# A minibinder interface on a Rieske domain protein

## The target and its site

The target was a Rieske 2Fe-2S domain-containing protein from Actinomycetota, possibly represented here by a single domain. The site lay across a patch of strands and the adjoining loops.

Target sequence: MWIDICSSEEIRKKKKVVAKHEEFNILVIFHNDQIFAFDNECVHKKRELHTGMVFKEKFVCPGHQWAFDLSTGWESVKEQGQPVYTCREVDGVVQLDLSSARVATSA

Starting sequence of the 82-residue minibinder: SRKAWIRRVRRILRRIRRERGVSRDVLRTIDRIEQVLREYANDDDNESILENVLFMLDNSDLGRTVRRRGDIFEVDIWLKHP

Predicted complex (target, then binder):
């Protein structure tokens, strides 16, 4: 199920947007002309991710600095996956597929 | 050199590890910072690496200051009191 998140202009300006829809809490990130989406609750201690930062193609959690690959959600040191979602841009709107959740089990 | 700040940070973090009453959370933060500095030792983007280190310090019980003089970073770190 695709939902509208924000405009393409907004995500480029803000770089990070939190989307809450029913039970979903999702962090949407713009980086290097790509859009990525994570479950906003860190798999480690459920700390919200959105106050973290992008570093070297990974997203660093503010809690205990777990670093998740932007594309896969994989944390290579702890060998755990953060749930990720699929995004797209259509007619200047950023959309998220709520049914696309996936969790990596290897690098 | 442009990497001198890394050697200084490593020295300071080794000193902090030896202080009495250093918490488990501070030790984990130090481990993570040292891992980043090792992994990106040959990376030219010192500013990005520094920003990530400062982020980790700011999310811990470690205090810090940083001054920039062109390509040279002057970094100090200390253990905050409870």
């Amino acid at each position: 199920m695709w939902i509208d998140i924000c405009s393409s202009e907004e995500i480029r300006k803000k770089k990070k947007v939190v989307a809450k829809h029913e039970e979903f809490n999702i962090l949407v990130i713009f980086h290097n002309d790509q859009i990525f989406a994570f479950d906003n609750e860190c798999v480690h201690k459920k700390r919200e991710l959105h106050t973290g930062m992008v570093f070297k193609e990974k997203f660093v959690c503010p809690g205990h600095q777990w670093a998740f690959d932007l594309s896969t959600g994989w944390e290579s040191v702890k060998e755990q996956g953060q749930p990720v979602y699929t995004c797209r841009e259509v007619d200047g709107v950023v959309q998220l597929d709520l049914s696309s959740a996936r969790v990596a089990t290897s690098a | 050199s442009r990497k001198a700040w890394i050697r200084r940070v490593r020295r300071i973090l080794r000193r902090i590890r030896r202080e009495r009453g250093v918490s488990r959370d501070v030790l984990r933060t130090i481990d993570r910072i040292e891992q980043v500095l090792r992994e990106y030792a040959n990376d030219d983007d010192n500013e990005s690496i520094l920003e990530n280190v400062l982020f980790m310090l700011d999310n811990s019980d470690l205090g810090r200051t940083v001054r920039r003089r062109g390509d040279i970073f002057e970094v100090d770190i200390w253990l905050k009191h409870p």

On the target, M53, F55, V60 and Q65 lay in strands, while R47, T51, G52, K56, P62, G63 and H64 lay in loops. The binder faced them with helix 2, helix 3 and the loop between the two. All structures and effects described here came from computation, and none from experiment. Each mutant was built on the best design so far, the incumbent, and compared with it.

## Contacts along binder helices 2 and 3

D43N was predicted to be harmful. In the binder's loop, D43 had formed a salt bridge with target K56, and the mutant could not be placed on the target with confidence. Asparagine keeps the size of aspartate but lacks its charge, which suggested that the charge mattered.

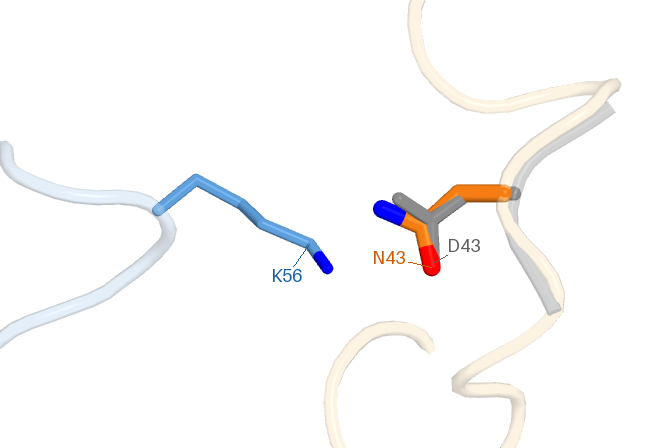
Binder D43N overlaid on the earlier pose, with the old side chain in gray, the new one in orange and target K56 in blue. In every panel, a dashed line is a polar contact in that particular model; the description keeps to bonds found in a majority of the models.

With I49M, predicted affinity fell sharply. The isoleucine, in helix 3, had packed against target F55, whereas the methionine mutant had no reliable binding geometry. Both residues are hydrophobic, so the compact, branched shape of isoleucine may have been important.

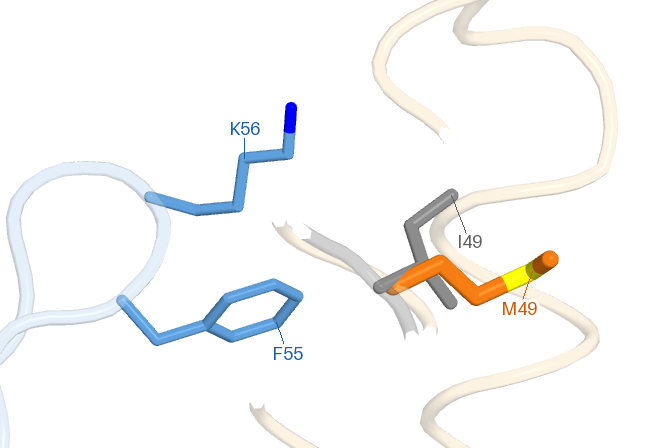
Binder I49M overlaid on the earlier pose, beside target F55 and K56.

R32W made the design far less likely to bind, by the model. R32, in helix 2, had paired with target E75 in a salt bridge, and its replacement left the complex uncertain. Tryptophan cannot supply that positive charge, and its rigid rings may also have been hard to accommodate.

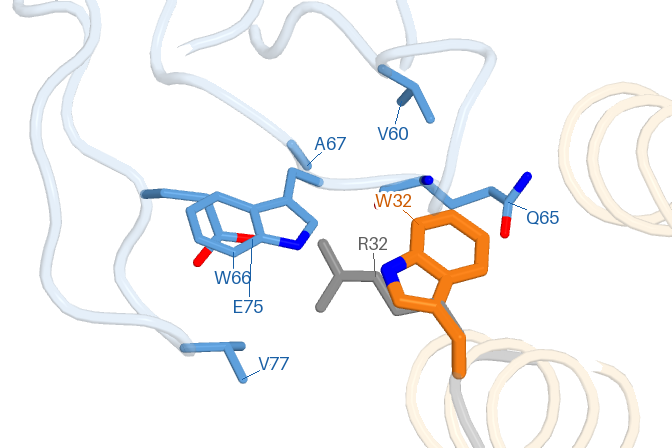
Binder R32W superimposed on the earlier pose, near target Q65, W66 and E75.

The modelled interface deteriorated with N52E. The asparagine in helix 3 had rested against target F55, and no dependable pose emerged with glutamate. A negative charge was probably a poor match for this largely nonpolar surface.

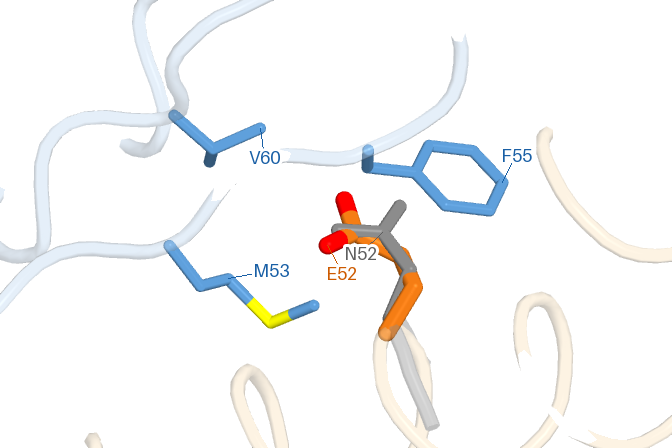
Binder N52E with target M53, F55 and V60.

M56F was predicted to be very harmful. Binder M56, one turn further along helix 3, had packed against target Q65, but the mutant's placement was unresolved. A broad, stiff ring may not have fitted where a flexible chain had lain.

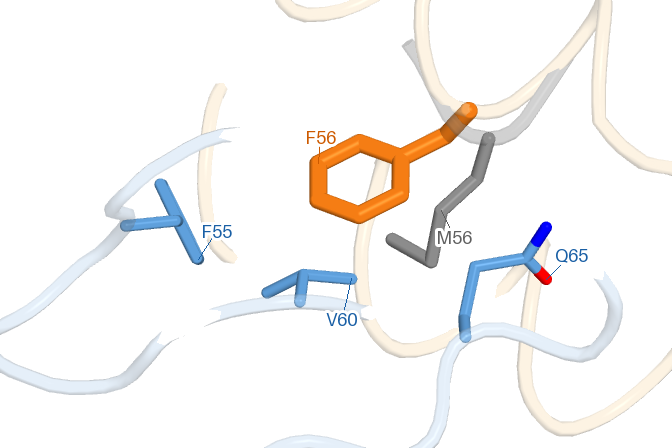
Binder M56F with target F55, V60 and Q65.

The binder mutation F55W caused a steep fall in predicted affinity. This helix 3 phenylalanine had sat against target G52, M53, V60, C61 and P62, and with tryptophan the model found no convincing arrangement. The larger ring system plausibly exceeded the available room.

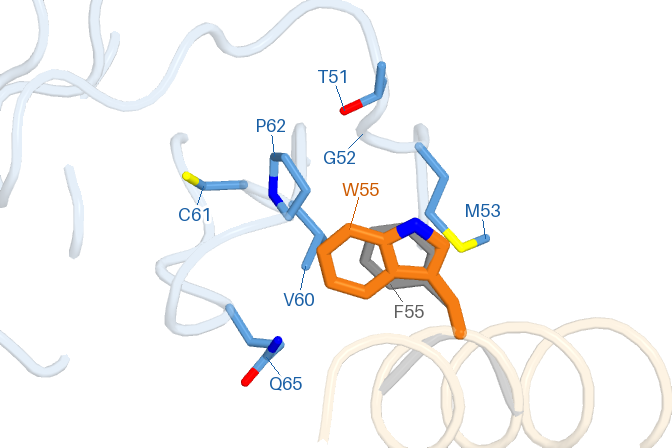
Binder F55W overlaid on the earlier pose, among target G52, M53, V60, C61 and P62.

The R32S mutant was less likely to bind, by the model. Serine could not reproduce the salt bridge to target E75, and the docking was again uncertain. Since both a small and a large neutral residue had fared poorly, the reach and charge of arginine seemed useful in the starting design, which remained the incumbent.

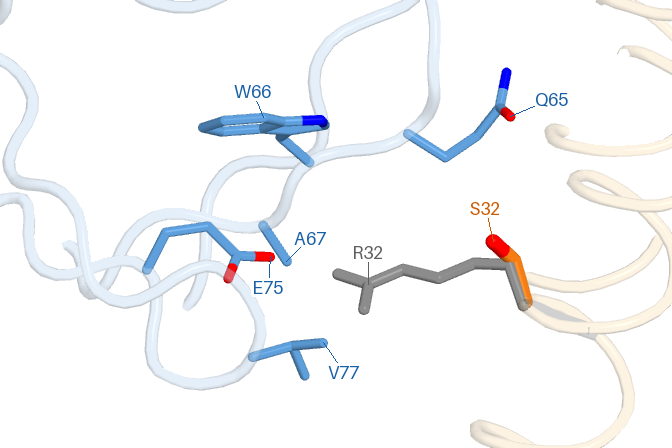
Binder R32S superimposed on the earlier pose, near target Q65, W66 and E75.

## The surface around target F55

N52Y was predicted to be helpful. Where asparagine had contacted only target F55, tyrosine also reached target M53 and V60, although binder V36 lost its contact with target F55. The aromatic ring probably covered this hydrophobic patch better than the short amide or the glutamate had. The mutant became the incumbent.

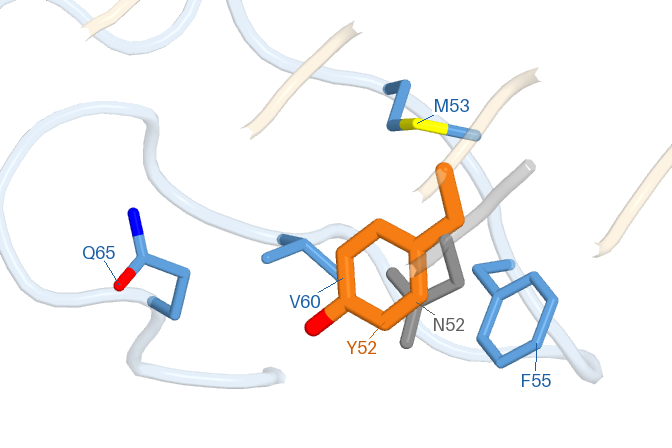
Binder N52Y with target M53, F55, V60 and Q65.

L57I left predicted affinity essentially unchanged. Neither leucine nor isoleucine at this helix 3 position made a persistent contact with the target, consistent with a conservative exchange away from the interface. Binder S48 gained packing against target F55, without evident benefit, and the mutation was not kept.

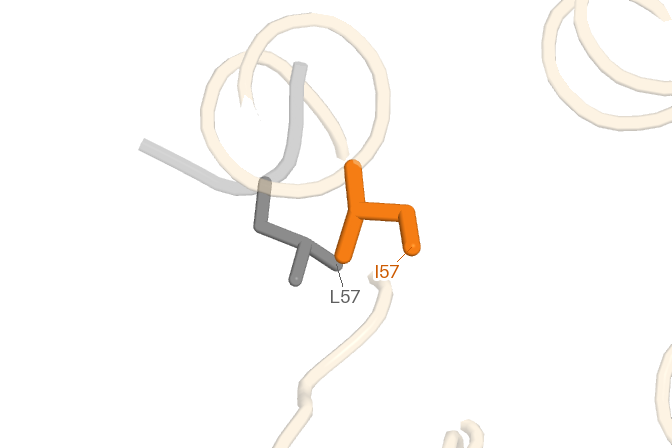
Binder L57I, with no target residue near enough to be shown.

Y40E lowered predicted affinity. The tyrosine in helix 2 had packed against target F55 and K56; glutamate still touched the former and made a salt bridge with the latter. The new ion pair apparently did not compensate for the ring, perhaps because exposed charges are already well solvated by water.

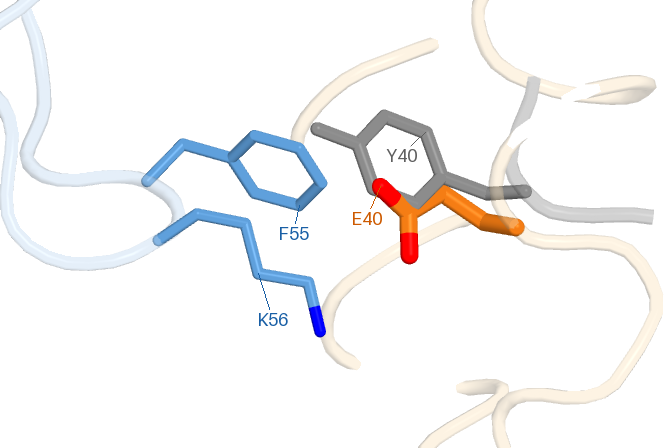
Binder Y40E with target F55 and K56.

With I49Q, the modelled interface deteriorated severely. In the incumbent, I49 only grazed target F55, yet the glutamine mutant had no trustworthy pose. So light a contact did not explain the size of the effect. Together with I49M, the result suggested that isoleucine might help to hold the binder's own helices in position.

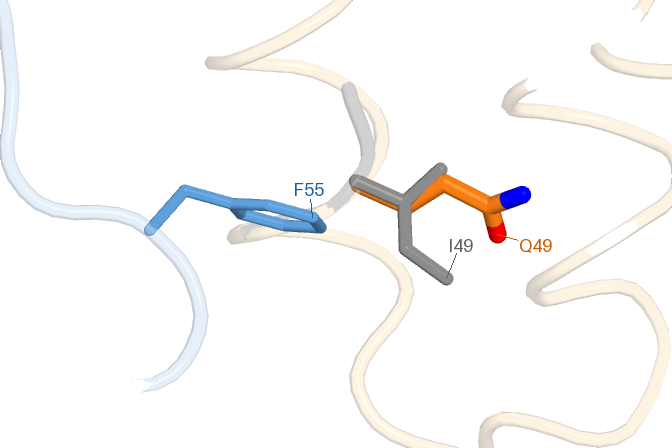
Binder I49Q overlaid on the earlier pose, beside target F55.

Y40N was predicted to be harmful. Asparagine formed a hydrogen bond with target K56 but gave up the tyrosine's packing against both that lysine and target F55. As with glutamate, a polar interaction seemed an inadequate substitute for a broad aromatic surface.

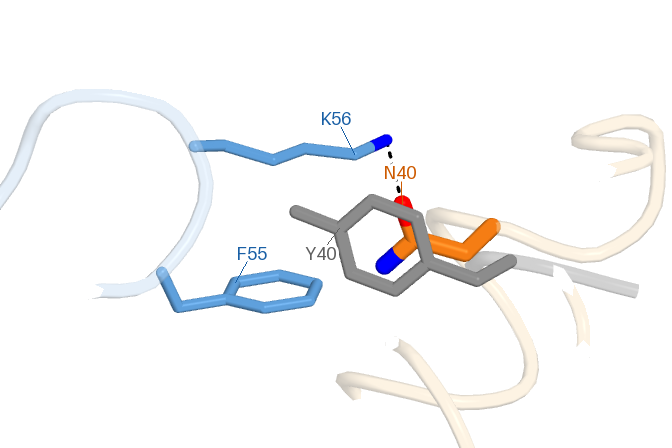
Binder Y40N with target F55 and K56.

## The target-facing side of helix 3

Binder F55I was much less likely to bind, by the model. The incumbent's phenylalanine had packed against target G52, M53, V60 and P62, while the isoleucine mutant could not be positioned reliably. Hydrophobicity alone was evidently insufficient. Isoleucine is shorter and branches next to the backbone, which may have kept it from reaching into this space.

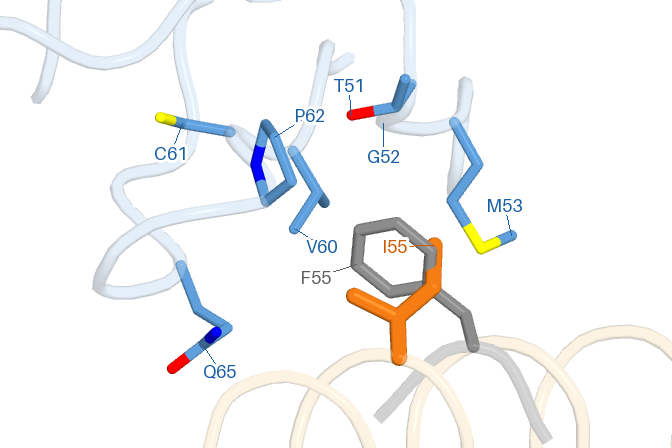
Binder F55I among target G52, M53, V60 and P62.

Predicted affinity fell with Y52G. The tyrosine's packing against target M53, F55 and V60 shrank to marginal contact with M53 and F55, and the return of binder V36 to target F55 did not make up for it. This supported a role for the ring, although glycine may also have weakened the helix.

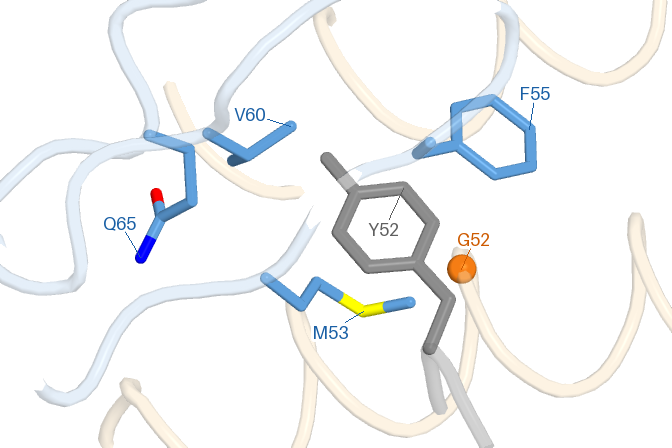
Binder Y52G with target M53, F55 and V60.

S48D was predicted to be strongly harmful. The serine in helix 3 had only brushed target F55, and aspartate left the binder without a well-defined position. The original contact explained little, but a larger, charged group beside the aromatic ring could have been costly to shield from water.

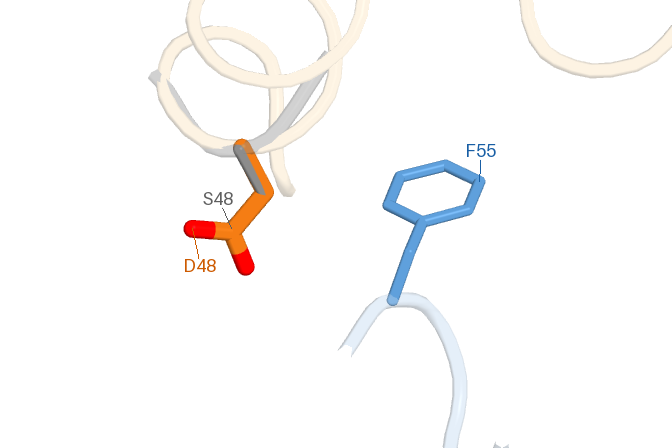
Binder S48D superimposed on the earlier pose, beside target F55.

The modelled interface improved greatly with binder F55M. Methionine packed against the same target residues as phenylalanine had: G52, M53, V60 and P62. The gains appeared elsewhere, as binder S48 packed against target F55, binder Y52 reached target Q65, and binder N59 formed a hydrogen bond with the backbone of target T51.

A long, unbranched, flexible side chain may have filled the space while letting the helix settle more closely, something neither the aromatic rings nor isoleucine seemed to allow. This mutant, which retained N52Y, became the incumbent.

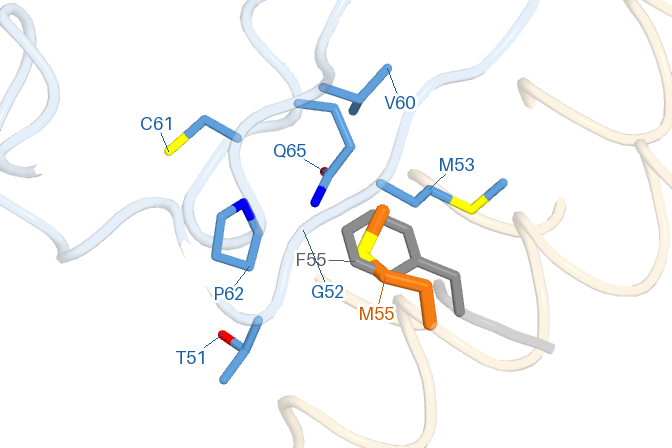
Binder F55M among target T51, G52, M53, V60, P62 and Q65.

## Binder positions 26 and 56

V26A was predicted to be harmless, though it offered no advantage. Neither side chain at this helix 2 position had a lasting contact with the target, so trimming the valine presumably cost the interface little. The incumbent was retained.

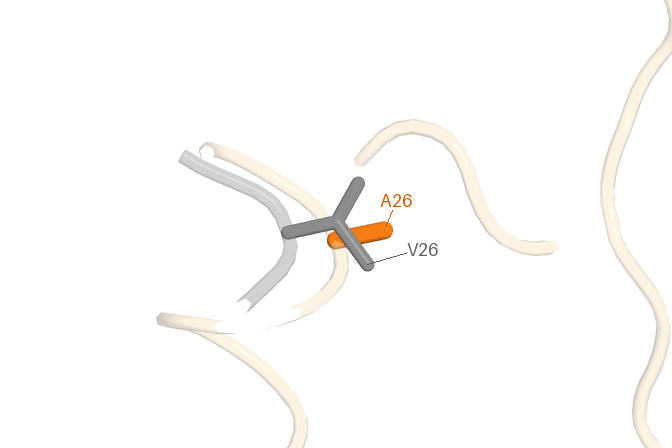
Binder V26A, with no target residue within drawing distance.

With M56L, predicted affinity held about level. Leucine packed against target Q65 as methionine had, and binder R32 gained a hydrogen bond to the backbone of target G63, with no clear net effect. The position seemed to accept an aliphatic residue of similar size, in contrast to the phenylalanine tried in the starting design. The mutation was not carried forward.

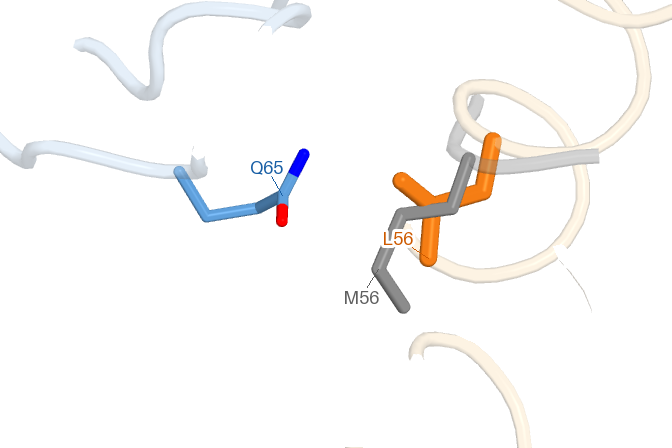
Binder M56L with target Q65.

## The resulting complex

The best design overall carried N52Y and F55M. It was far more likely to bind than the starting design, by the model, and its interface was predicted with confidence.

Final binder sequence: SRKAWIRRVRRILRRIRRERGVSRDVLRTIDRIEQVLREYANDDDNESILEYVLMMLDNSDLGRTVRRRGDIFEVDIWLKHP

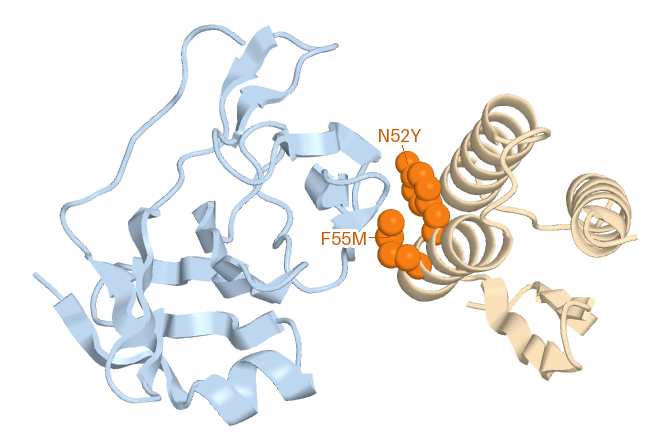
The whole final complex, with the target in pale blue, the binder in pale orange and the side chains changed from the start as orange spheres.

## What the predictions favored at this site

Binder helix 3 carried most of the interface. The predictions favored a flexible, unbranched hydrophobic residue, methionine, at binder position 55, against target G52, M53, V60 and P62. At position 52 they favored tyrosine, lying across target F55, V60 and Q65, and at position 56 either methionine or leucine against target Q65. Binder E51 packed against target M53, and binder N59 made hydrogen bonds to target R47 and T51 while packing against target P62, but neither was varied.

Around target F55 and K56, the model preferred an aromatic residue at binder position 40, a negative charge at 43, the small, neutral serine at 48 and isoleucine at 49. Arginine was preferred at binder position 32 in the starting design, although its salt bridge was not among the final contacts. Binder positions 26 and 57 tolerated the conservative changes tried.

The predictions argued against acidic residues at binder positions 40, 48 and 52, all beside target F55, and against glycine at 52, tryptophan or isoleucine at 55, and phenylalanine at 56. Above all, they favored nonpolar side chains shaped to fit the target's surface, and disfavored trading the aromatic packing at binder position 40 for a salt bridge or hydrogen bond.